Substitutions in a nanobody against a DUF2849 domain-containing protein

Our target was a DUF2849 domain-containing protein from Alphaproteobacteria: MPAKSVTANRLSDGTVVYLTPGGGWSEYVREADWREDKEEQQALLERGEADVARSIVLDAYLIDVAIGEDGTPWPTRNREVIRSLGPTTRLDLGKQAELEG

Our starting binder was this nanobody, numbered sequentially along its chain: QLQLVESGGGLVQAGGSLRLSCTASGSVFIQGWFRQGPGKEREFVAYIIPIAGITYYADSVKGRFTISRDNAKNTLYLQMNSLKSEDTAVYYCAALYIERNYLRTVWGKGTRVTVSS

The structures and the effect of every sequence change were predicted by computation, not measured.

Once A52→F and N101→F were introduced, the binder was predicted to bind far more loosely. Binder A52 had only grazed target V81 and I82, whereas binder N101 had hydrogen-bonded to target E36 and the backbones of M1 and I67. The variant had no reliable pose, so we could blame neither ring individually, and the starting design remained the running best.

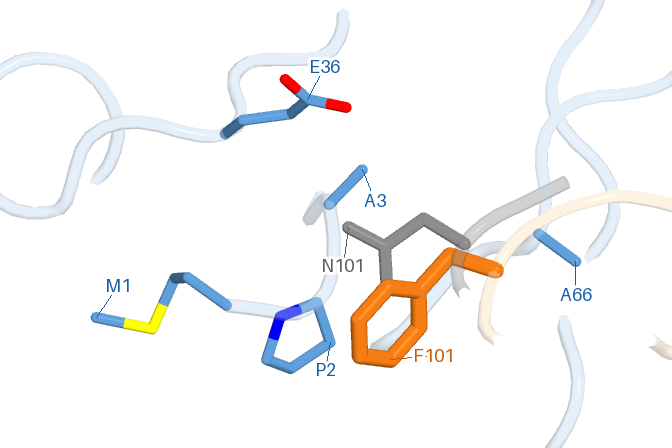
Binder N101→F, with the old side chain in gray, the new one in orange, and target M1, P2, A3 and E36 in blue. These views use one predicted model apiece and draw its polar contacts as dashes; the description keeps to bonds found in a majority of the models.

For the T105→S variant, predicted affinity stayed about level. Threonine had brushed target E69 and E98 through E100, while serine, one methyl group smaller, rested against target A97. That methyl apparently mattered little in this pose, and we kept threonine.

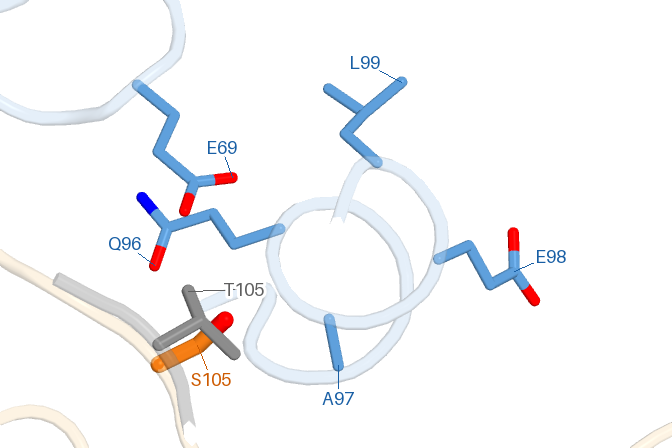
Binder T105→S beside target E69, A97, E98 and L99.

The sequence containing Y102→A and L103→M was predicted to bind far more loosely and was dropped. Binder Y102 had hydrogen-bonded to target E36 and leaned on I67. Binder L103 had lain against target A66, I67, G68 and W74, pairing its backbone with that of I67. The variant could not be placed with confidence, and either the missing ring or the more flexible methionine might have been responsible.

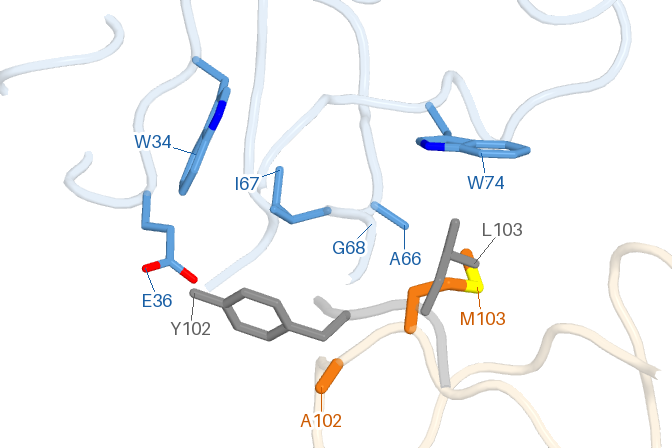
Binder Y102→A and L103→M, laid onto the earlier pose, with target E36, A66, I67 and W74.

Applied to this binder, Y102→I with L103→M was predicted to be highly detrimental to binding, and was also dropped. Again no dependable pose emerged. Isoleucine offered more nonpolar bulk than alanine, though it could not replace tyrosine's hydrogen bond to target E36. Since both variants shared the methionine, we still could not separate the two positions.

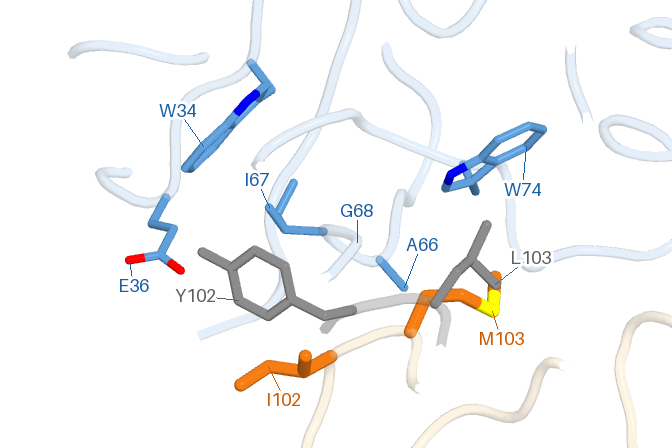
Binder Y102→I and L103→M among target E36, A66, I67 and W74.

Modeling suggested that, upon N101→T, the binder roughly retained its affinity. Threonine gave up the contacts with target M1, P2 and A3 but preserved the hydrogen bonds to target E36 and the I67 backbone, and packed against both residues. Asparagine therefore seemed replaceable, although it stayed in the running best.

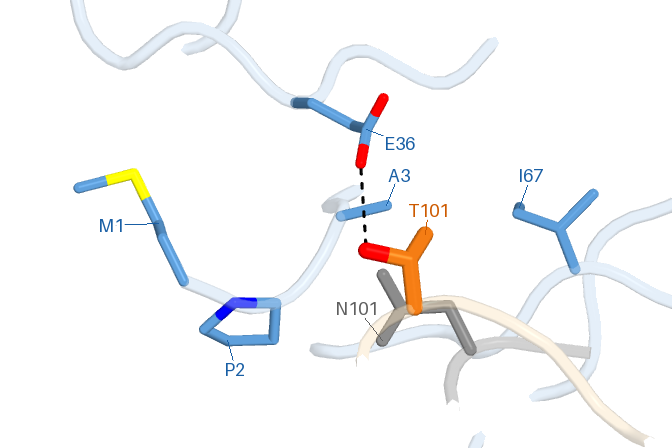
Binder N101→T near target M1, P2, A3, E36 and I67.

The predicted binding verdict on F29→Y was essentially steady. The ring still lay against target W74 and V81, and its new hydroxyl reached the backbone of target P75. Elsewhere some packing came and went, and binder I51 lost its backbone hydrogen bond to target N78. Gains and losses may have cancelled, and phenylalanine stayed.

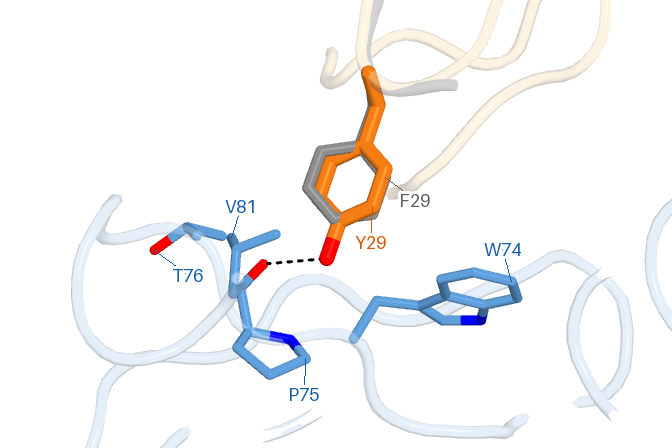
Binder F29→Y with target W74, P75, T76 and V81.

Once L96→K was in place, the binder was predicted to bind more tightly. Leucine had rested on target W74, whereas lysine formed a salt bridge with target E69 and touched target L93. Its positive tip plausibly suited the acidic neighbor while its carbon chain still provided packing. This variant became the running best.

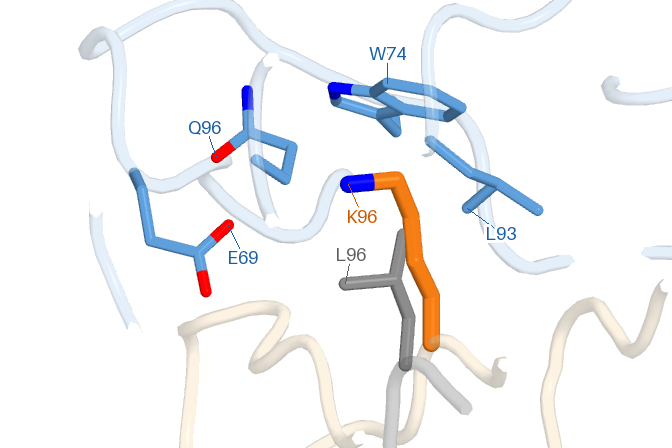
Binder L96→K among target E69, W74 and L93.

For the variant with A52→V and R104→K, predicted affinity rose. Binder V52 packed against target N78, V81 and I82, a helical patch that alanine had scarcely reached. At binder position 104, arginine and lysine both just skimmed target E69. The pose also shifted, bringing binder F34 onto target L99. Better filling by valine was a tempting explanation, but neither substitution was tested alone. We carried both forward.

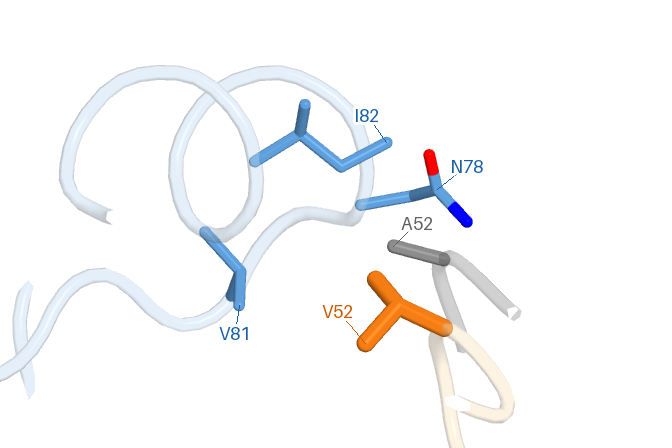
Binder A52→V facing target N78, V81 and I82.

The sequence containing I51→L bound about as tightly as the running best in the prediction. Leucine preserved the packing against target R77 and N78, and the loss of the backbone hydrogen bond to N78 brought no evident penalty. We kept isoleucine.

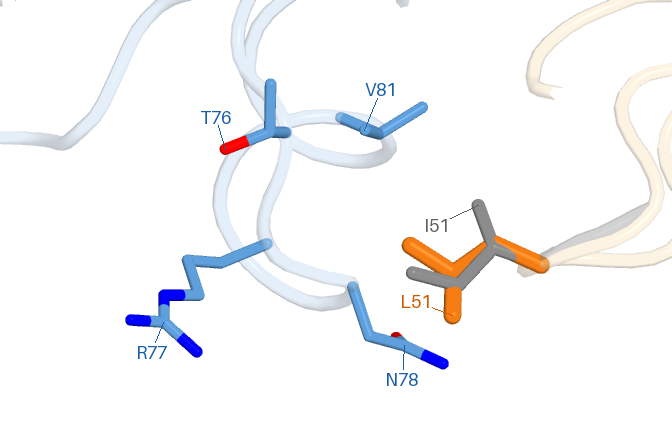
Binder I51→L beside target T76, R77, N78 and V81.

Applied to the running best, I30→F was predicted to be detrimental to binding and was set aside. Isoleucine had touched target W74 and L99, but phenylalanine touched only W74. Binder K96, which had moved onto target W74 in the shifted pose, lost that contact and regained its salt bridge with target E69. Perhaps the larger ring disturbed the packing, and the salt bridge could not compensate.

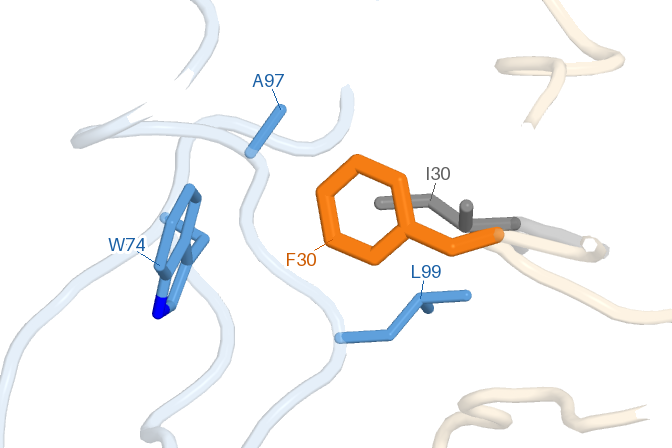
Binder I30→F near target W74, A97 and L99.

Modeling suggested that, upon K96→R, the binder lost affinity. Lysine had lain against target W74, E98 and L99 and hydrogen-bonded to the E98 backbone. Arginine made only glancing contact with target E69, W74 and L99. As both are positive, the difference probably lay in the fit of arginine's broad, flat end. Lysine stayed.

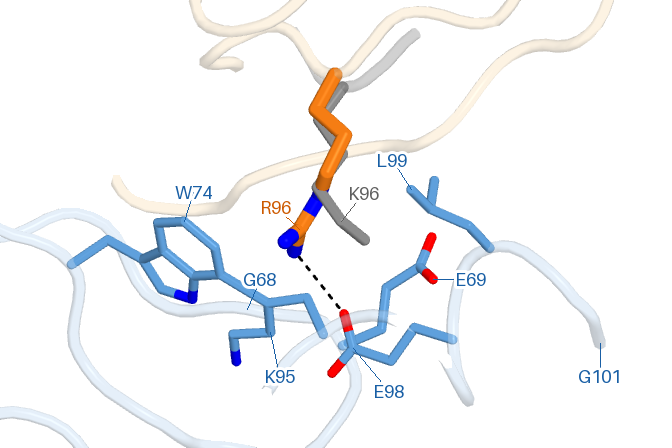
Binder K96→R among target E69, W74, E98 and L99.

For T105→Y, the verdict was that predicted binding worsened greatly. In the running best, binder T105 made two hydrogen bonds with target E69, one involving backbone. Tyrosine traded them for one to target E100, and binder I30 and K96 both came away from target W74. The bulky ring may have unsettled this whole region, and we kept threonine.

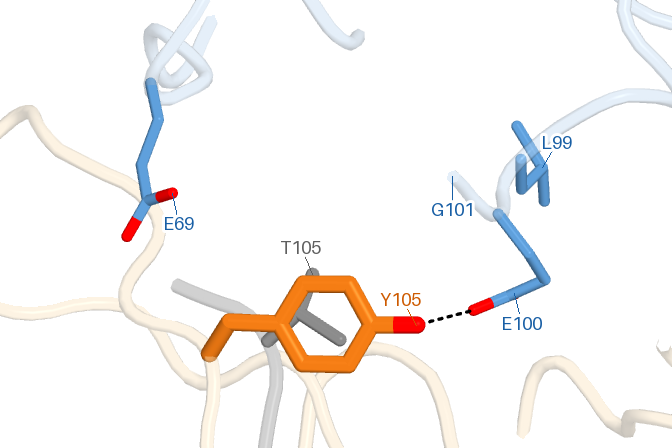
Binder T105→Y beside target E69, L99 and E100.

Once K96→R and T105→S were combined, the binder was expected to bind more loosely, and neither was kept. Arginine exchanged lysine's contacts for packing on target L93, and serine held only the backbone hydrogen bond with target E69. The pose moved, and binder F34 left target L99. Arginine alone had already been unfavorable, so serine's share was unclear.

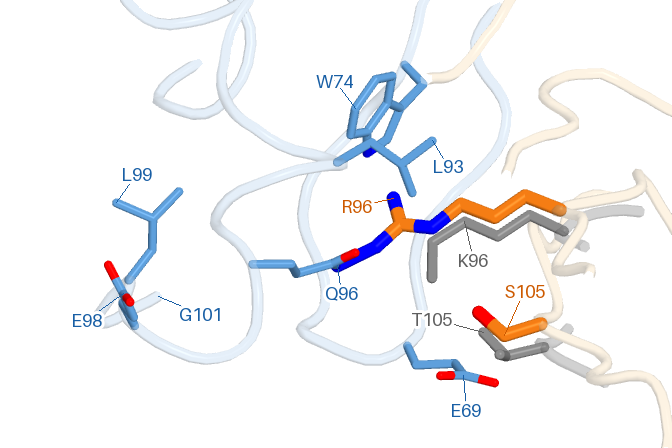
Binder K96→R and T105→S with target E69, W74, L93 and L99.

For the variant with Y47→W and N101→Y, predicted affinity fell sharply. Binder Y47 had hydrogen-bonded to the backbones of target K95 and Q96 and rested on K95 and L99, while tryptophan met only target A97. Binder Y101 kept its bonds to the target M1 and I67 backbones but lost the one to E36. The pose shifted, separating binder I98 from target A66 and binder L103 from target G68. Either enlargement might have caused this, and we kept neither.

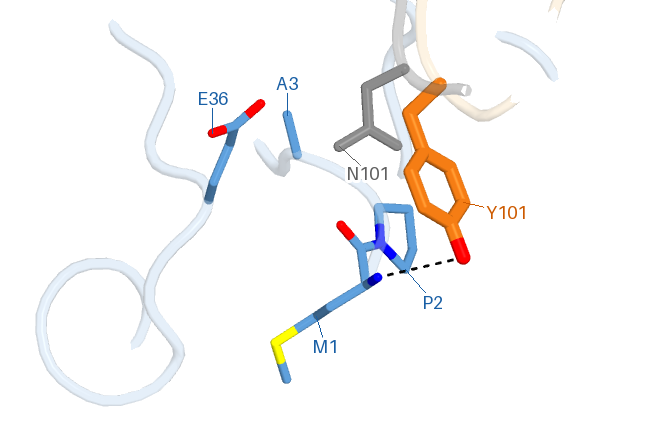
Binder N101→Y near target M1, P2, A3 and E36.

The sequence containing N101→I was predicted to bind more tightly and became the running best. Isoleucine surrendered the hydrogen bonds to target M1 and E36, packed against target P2, A3 and E36, and preserved the backbone pairing with target I67. Compact nonpolar packing apparently served better here than those polar bonds, even though binder F29 lost contact with target W74 and binder L103 with target G68.

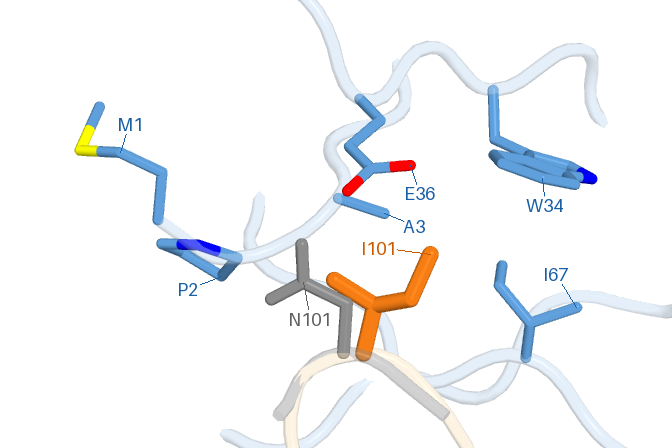
Binder N101→I among target M1, P2, A3, E36 and I67.

Applied together, I30→A and L103→F were predicted to be detrimental to binding and were not kept. Alanine lost isoleucine's contact with target W74. Phenylalanine retained leucine's contacts with target A66, I67 and W74 and added G68, while binder I101 reached target W34. However, binder K96 left target W74, and binder T105 lost both hydrogen bonds to target E69. These losses may have outweighed the gains, though we could not assign them to either substitution.

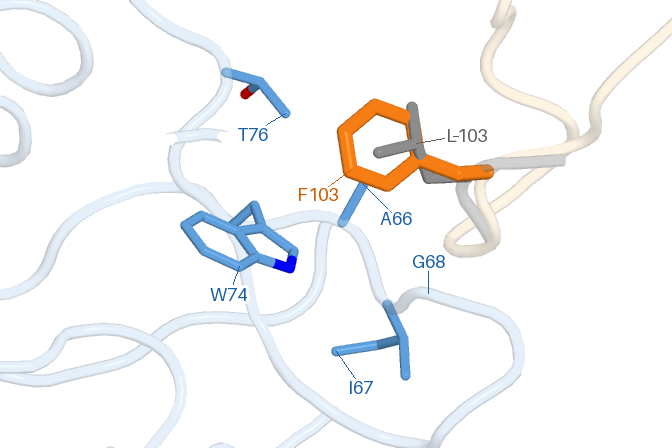
Binder L103→F beside target A66, I67, G68 and W74.

The best design overall carried A52→V, L96→K, N101→I and R104→K. It was predicted to bind far better than the starting design, through a confidently modeled interface.

Its sequence was: QLQLVESGGGLVQAGGSLRLSCTASGSVFIQGWFRQGPGKEREFVAYIIPIVGITYYADSVKGRFTISRDNAKNTLYLQMNSLKSEDTAVYYCAAKYIERIYLKTVWGKGTRVTVSS

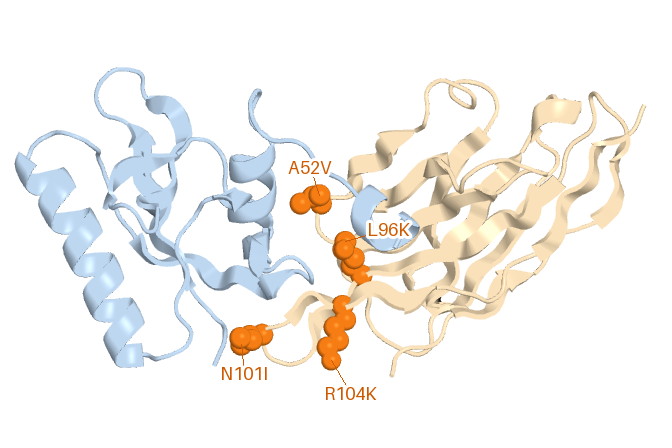
The whole final complex, with the target in pale blue, the binder in pale orange, and the side chains that differ from the start as orange spheres.

So what did this target want from a binder? The predictions favored a loop that paired its backbone with target I67 through binder positions 101 and 103, with isoleucine at 101 and with Y102 and L103 left intact. Around target W74 they favored binder I30, L103 and K96, where lysine outdid both leucine and arginine. They favored a small hydroxyl-bearing residue at binder position 105, within reach of target E69. Against the target's N78, V81 and I82 patch they favored valine at binder position 52, though only tested alongside K104, and accepted isoleucine or leucine at 51.

What the predictions disfavored was arginine at binder position 96 and new aromatic rings at 30 and 105. Larger aromatics at 47, 52, 101 and 103 also fared poorly, but only in paired substitutions, so that warning was less certain. Overall, the predictions favored modestly sized side chains that fitted without dislodging their neighbors.